Designing an antibody Fv against Schistocerca protein roadkill-like

The starting design was an antibody Fv whose heavy and light chain loops gathered around an acidic, largely helical patch on protein roadkill-like from Schistocerca. The structures and binding effects described here were all computed, and none were measured.

Target, possibly a single domain: MSPAKTICMSECKDLGSLLDADFGMVTLVSGNTRLVVHKAVLEARSPVFAAMLQDMLEDGSDQLSIPDVEGPVLQRLVGYMYTLRLSQLQGLGPQLLAVADRYGVVGLRALCEQLLDVENEDD

Starting design: VH: QVQLVQSGAEVKKPGSSVKVSCKASGGTFSKYIIHWVRQAPGQGLEWIGRIFILKDLTNYNQKFKGRATITADKSTSTAYMELSSLRSEDTAVYYCARYLSGSLSILGYWGQGTLVTVSS VL: QIQLTQSPSSLSASVGDRVTITCSASSSVRAVYWYQQKPGKAPKAWIYYARILQSGVPSRFSGSGSGTDYTLTISSLQPEDFATYYCQQRSNGLLTFGGGTKVEIK

H: and L: mark the binder's heavy and light chains, and unprefixed residues belong to the target. Numbering is sequential along each chain. In the starting model, L:Arg30, L:Arg90 and H:Arg50 made salt bridges to the cluster of Asp55, Glu58 and Asp59. L:Tyr49 lay against Val48, Ala51 and Met52, while CDR-H3 reached Leu64 and Ser65.

With H:p.Ser103Lys, L:p.Ala31Gly, L:p.Ile52Thr and L:p.Ser91Arg in round 1, the binder was expected to bind far less tightly than the start. H:Ser103 had hydrogen-bonded to the Ser65 backbone, and L:Ile52 had rested on Val48 and Arg102. The variant could not be placed reliably, so its contacts offered no explanation.

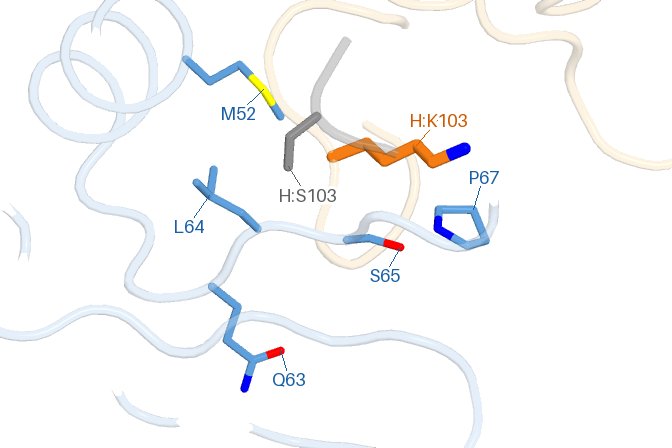
H:p.Ser103Lys is shown near Leu64 and Ser65, with the old side chain gray, the new one orange and target residues blue. Each close-up shows one of several predicted models, with close polar atoms joined by dashes; the text follows the consensus of the predictions, so the two can differ.

In round 2, H:p.Ile33Pro, H:p.Phe52Ile, H:p.Leu57Ile and L:p.Asn92Asp gave predicted binding superior to the start, and this became the running best. H:Pro33 and H:Ile52 still packed against Asp59, and H:Tyr99 gained packing and a hydrogen bond there. The smaller side chains may have let Asp59 settle in, outweighing a lost backbone bond to Ser65 and the like charge of L:Asp92 near Glu58. H:Leu104 moved from Met52 to Pro67.

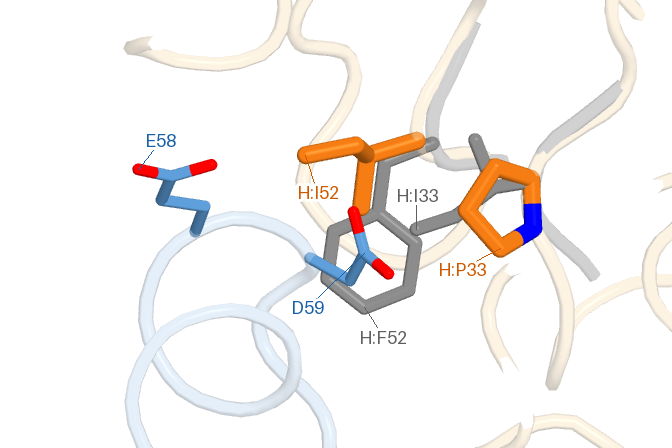
H:p.Phe52Ile and H:p.Ile33Pro appear beside Glu58 and Asp59, with the old binder overlaid on the new pose.

Under round 3's H:p.Tyr99Trp, H:p.Ser103Gly, H:p.Leu104Tyr and L:p.Asp92Phe, interaction was predicted to be disfavoured. H:Trp99 kept the bond to Asp59, and H:Tyr104 took over bonding to the Ser65 backbone. However, Glu58 lost its hydrogen bonds to L:Asp92 and H:Arg50, which the new aromatic packing perhaps could not repay.

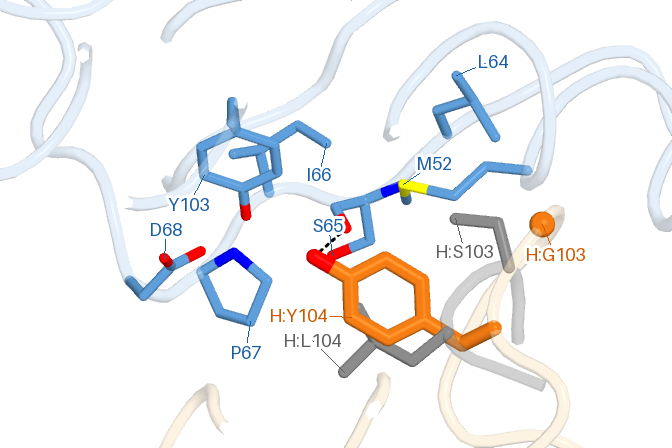
H:p.Leu104Tyr and H:p.Ser103Gly are shown with Met52, Ser65 and Pro67.

With H:p.Arg50Leu, H:p.Ser101Lys, H:p.Ser103Asp and H:p.Leu104Phe in round 4, much weaker binding was expected. H:Asp103 and H:Phe104 found contacts along Gln63 to Pro67, but leucine could not replace the H:Arg50 salt bridge to Asp59. That aspartate also lost its H:Tyr99 bond and nearby packing, a likely source of the damage.

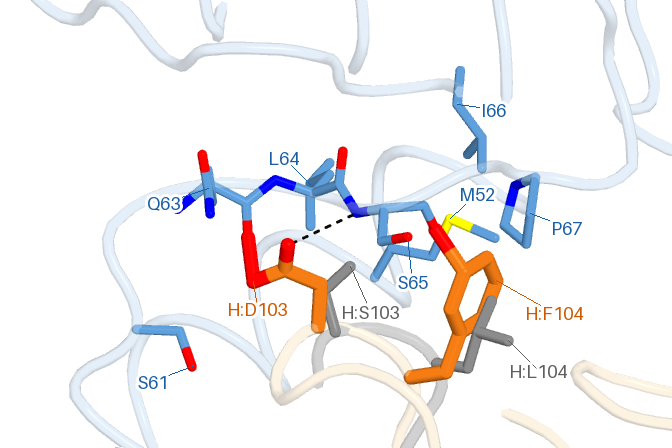
H:p.Ser103Asp and H:p.Leu104Phe are shown along Gln63 to Pro67.

Set against the running best, round 5's H:p.Ile52Tyr, L:p.Arg30His and L:p.Gly93Tyr showed inferior computed binding. Histidine, shorter than arginine and mostly neutral, offered a hydrogen bond to Asp55 in place of salt bridges to Asp55 and Glu58. H:Tyr52 reached the Asp59 backbone, but the H:Tyr99 bond disappeared, and L:Tyr93 traded a backbone bond to Glu58 for packing.

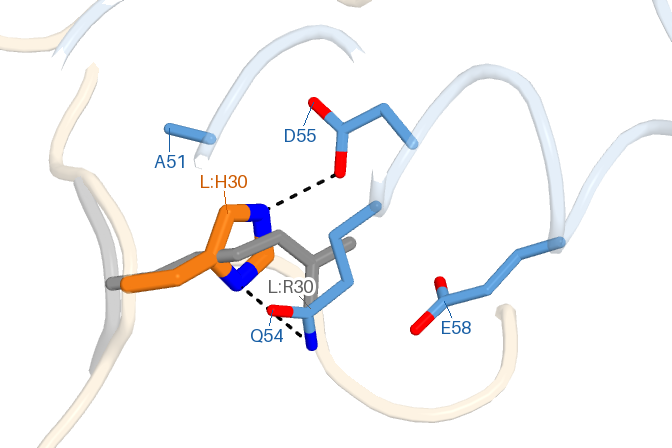
L:p.Arg30His is shown with Ala51, Gln54, Asp55 and Glu58.

Under H:p.Ser30Asn, H:p.Leu104Asn and L:p.Arg30Ser in round 6, the modelled interaction was disfavoured. L:Ser30 only grazed Ala51 and Gln54 and made no salt bridges, suggesting that arginine's reach and charge both mattered. H:Asn104 also let go of Pro67.

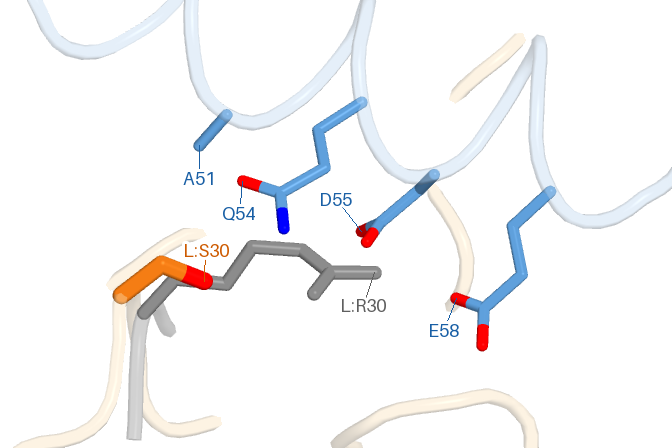
L:p.Arg30Ser is shown with Ala51, Gln54, Asp55 and Glu58.

With H:p.Pro33Ile, H:p.Leu54Pro and H:p.Ser101Gly in round 7, the binder was expected to bind about as tightly, and the running best stayed. The restored H:Ile33 packed against Asp59 as proline had, so either seemed acceptable. The other two positions had little or no target contact.

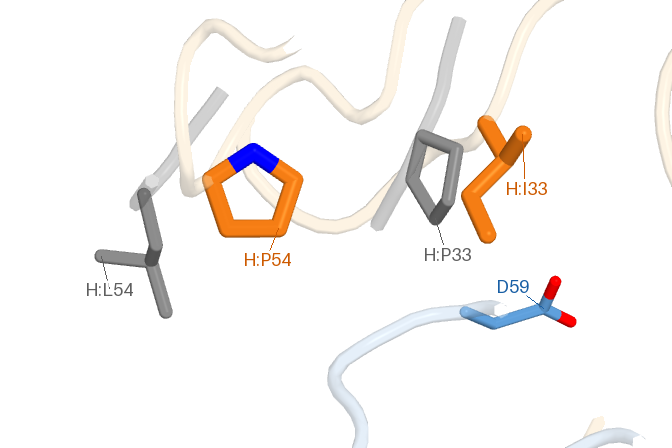
H:p.Pro33Ile and H:p.Leu54Pro are shown with Asp59.

Round 8 combined L:p.Arg30His, L:p.Tyr49Met, L:p.Ile52Trp and L:p.Gly93Asn, and predicted binding was far inferior. Methionine merely brushed the helix that L:Tyr49 had covered, while L:Trp52 lay against Asp101 and Arg102. Asp55 lost its bonds to L:Arg30, L:Tyr49 and L:Tyr33, probably leaving its charge poorly satisfied.

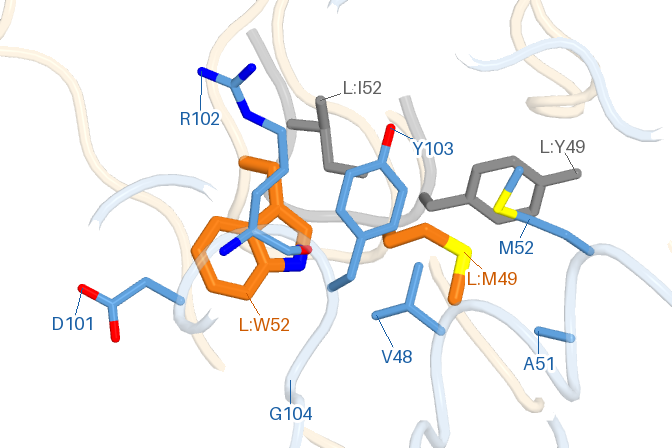
L:p.Tyr49Met and L:p.Ile52Trp are shown with Val48, Ala51, Asp101 and Arg102.

Under round 9's H:p.Arg50Lys, H:p.Tyr99His, H:p.Ser103Arg and L:p.Arg90Trp, interaction was predicted to be strongly disfavoured. No trustworthy pose emerged. L:Arg90 had bridged Asp55, Glu58 and Asp59, and H:Arg50 and H:Tyr99 had both held Asp59, so replacing them together plausibly dismantled the interface's centre.

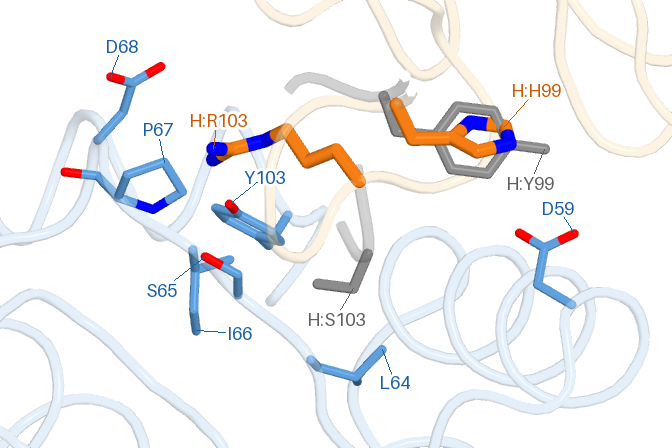
H:p.Ser103Arg and H:p.Tyr99His appear with Asp59 and Ser65, with the variant overlaid on the earlier pose.

With H:p.Ile52Thr, H:p.Tyr99Trp, H:p.Ser103Asp and L:p.Arg51His in round 10, far looser binding was expected. H:Thr52 and H:Trp99 scarcely reached Asp59, and H:Asp103 lost the bond to Ser65, although L:His51 gained one to the Arg102 backbone. Tryptophan had held Asp59 in round 3, so its fit apparently depended on its neighbours.

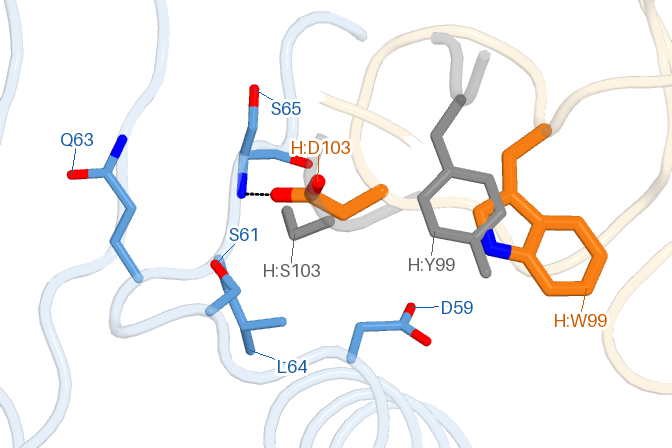
H:p.Ser103Asp and H:p.Tyr99Trp are shown with Asp59, Leu64 and Ser65.

Round 11 combined H:p.Leu54Ser, H:p.Ser103Ala, H:p.Leu104Pro and L:p.Gln54Val, and predicted binding was superior, so all four joined the running best. The contacts did not explain this. CDR-H3 gave up its hold on Leu64, Ser65 and Pro67, and the other two substitutions had no steady target partner. Proline may have helped by stiffening the loop.

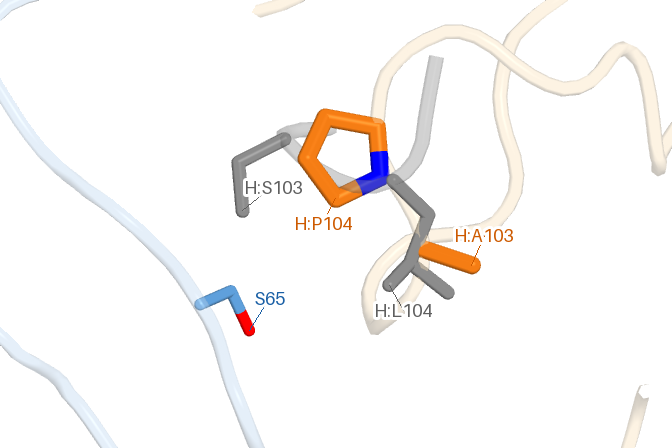
H:p.Ser103Ala and H:p.Leu104Pro appear with Ser65, with the old binder overlaid on the new pose.

Under H:p.Lys31Asp, H:p.Ser101Thr, L:p.Tyr49Phe and L:p.Arg51Leu in round 12, the computed interaction was strongly disfavoured. Phenylalanine still covered Val48, Ala51 and Met52 but lacked the hydroxyl that had bonded to Asp55. That loss, along with reduced positive charge, may have outweighed new contacts from H:Thr101 to Ser65 and L:Leu51 to Arg102.

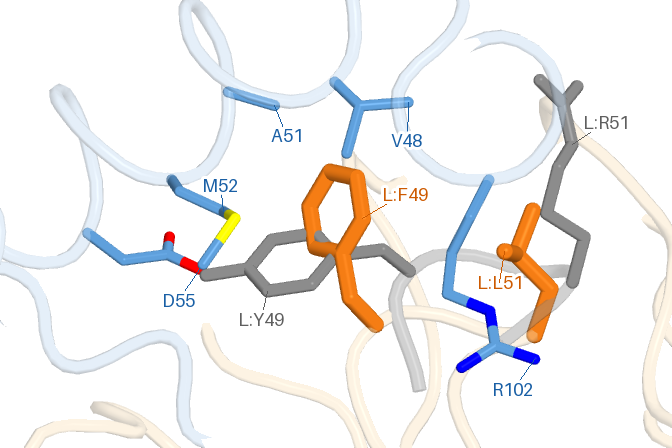
L:p.Tyr49Phe and L:p.Arg51Leu are shown with Val48, Met52, Asp55 and Arg102.

With H:p.Thr28Asn, H:p.Leu100Gly and H:p.Gly102Asp in round 13, the binder was expected to bind more tightly, and it became the running best. None of the three positions gripped the target before or after. H:Pro104 now packed against Pro67, so the benefit may have come indirectly through the shape of CDR-H3.

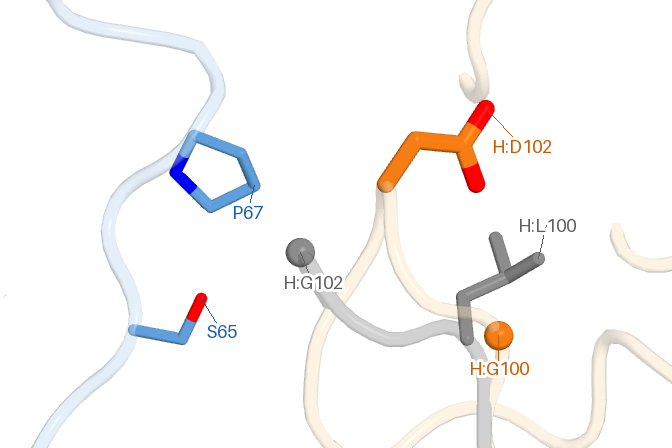
H:p.Gly102Asp and H:p.Leu100Gly are shown with Ser65 and Pro67.

Set against that design, round 14's L:p.Arg30Gly, L:p.Tyr33His, L:p.Arg51Glu and L:p.Asp92Tyr gave inferior predicted binding. Each replaced residue lost a polar link: L:Arg30 to Asp55 and Glu58, L:Tyr33 to Asp55, L:Arg51 to the Asp101 backbone, and L:Asp92 to Glu58. Their successors hardly met the target, so the cost may have been shared.

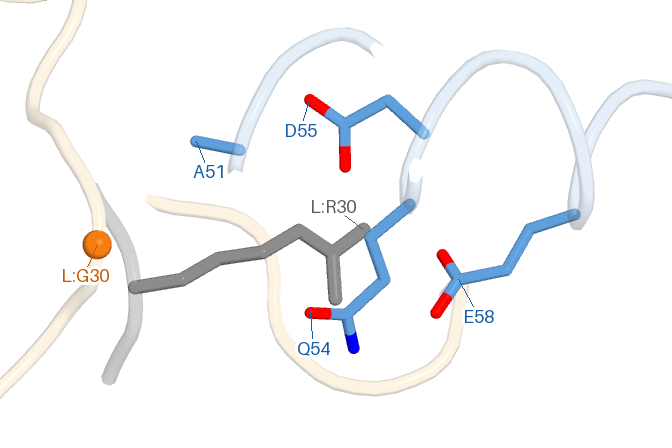
L:p.Arg30Gly is shown with Ala51, Gln54, Asp55 and Glu58.

Under round 15's H:p.Pro33Tyr, L:p.Arg30Met, L:p.Tyr49Val and L:p.Ile52Trp, interaction was predicted to be disfavoured. The binder shifted, with H:Tyr33 bonding to Asp59 while H:Tyr99 no longer did. L:Met30 and L:Val49 kept some helix packing but lost the bonds to Asp55, suggesting that nonpolar contact alone was a poor substitute.

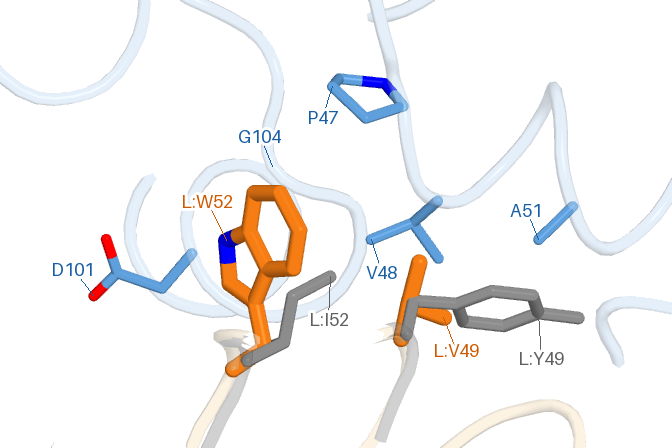
L:p.Tyr49Val and L:p.Ile52Trp appear with Pro47, Val48 and Ala51, with the old binder overlaid on the new pose.

With H:p.Lys55Leu, L:p.Arg30Trp, L:p.Tyr33Ser and L:p.Tyr48Trp in round 16, much weaker binding was expected. H:Lys55 had rested on Gly60, while L:Arg30 and L:Tyr33 had held Asp55. Stripping that aspartate of partners was a plausible cause, but the new pose was too uncertain to tell.

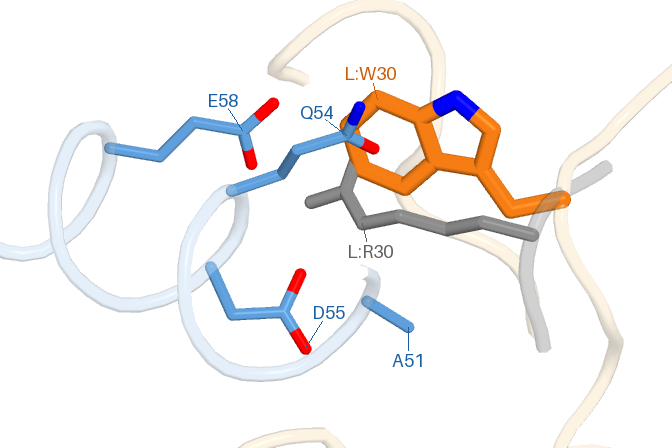
L:p.Arg30Trp is shown with Ala51, Gln54, Asp55 and Glu58.

The best design overall came from round 13 and carried the substitutions of rounds 2, 11 and 13. Its interface was modelled with confidence, and its predicted binding was far better than the start's.

Final design: VH: QVQLVQSGAEVKKPGSSVKVSCKASGGNFSKYPIHWVRQAPGQGLEWIGRIIISKDITNYNQKFKGRATITADKSTSTAYMELSSLRSEDTAVYYCARYGSDAPSILGYWGQGTLVTVSS VL: QIQLTQSPSSLSASVGDRVTITCSASSSVRAVYWYQQKPGKAPKAWIYYARILVSGVPSRFSGSGSGTDYTLTISSLQPEDFATYYCQQRSDGLLTFGGGTKVEIK

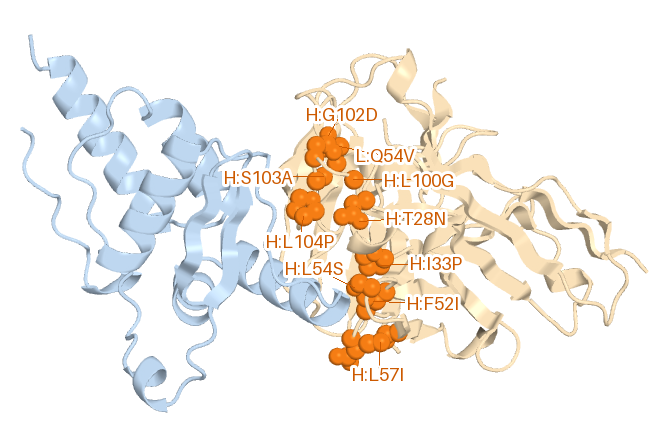
The final complex is shown with the target pale blue, the binder pale orange and side chains that differ from the start as orange spheres.

Taken together, the predictions favoured surrounding Asp55, Glu58 and Asp59 with long, positive side chains (H:Arg50, L:Arg30, L:Arg90) and hydroxyl donors (H:Tyr99, H:Ser105, L:Tyr33, L:Tyr49). They also favoured the ring of L:Tyr49 over Val48, Ala51 and Met52, and modest nonpolar side chains beside Asp59 (H:Pro33, H:Ile52) and Arg102 (L:Ile52). In CDR-H3, small H:Ala103 and rigid H:Pro104 suited the models.

The combinations to avoid were those that replaced the three central arginines or the bonding tyrosines, or put a charge in place of H:Ser103. Substitutions always came in groups, so each single-position preference remained an inference, but every predicted gain kept those arginines and tyrosines and adjusted the residues around them.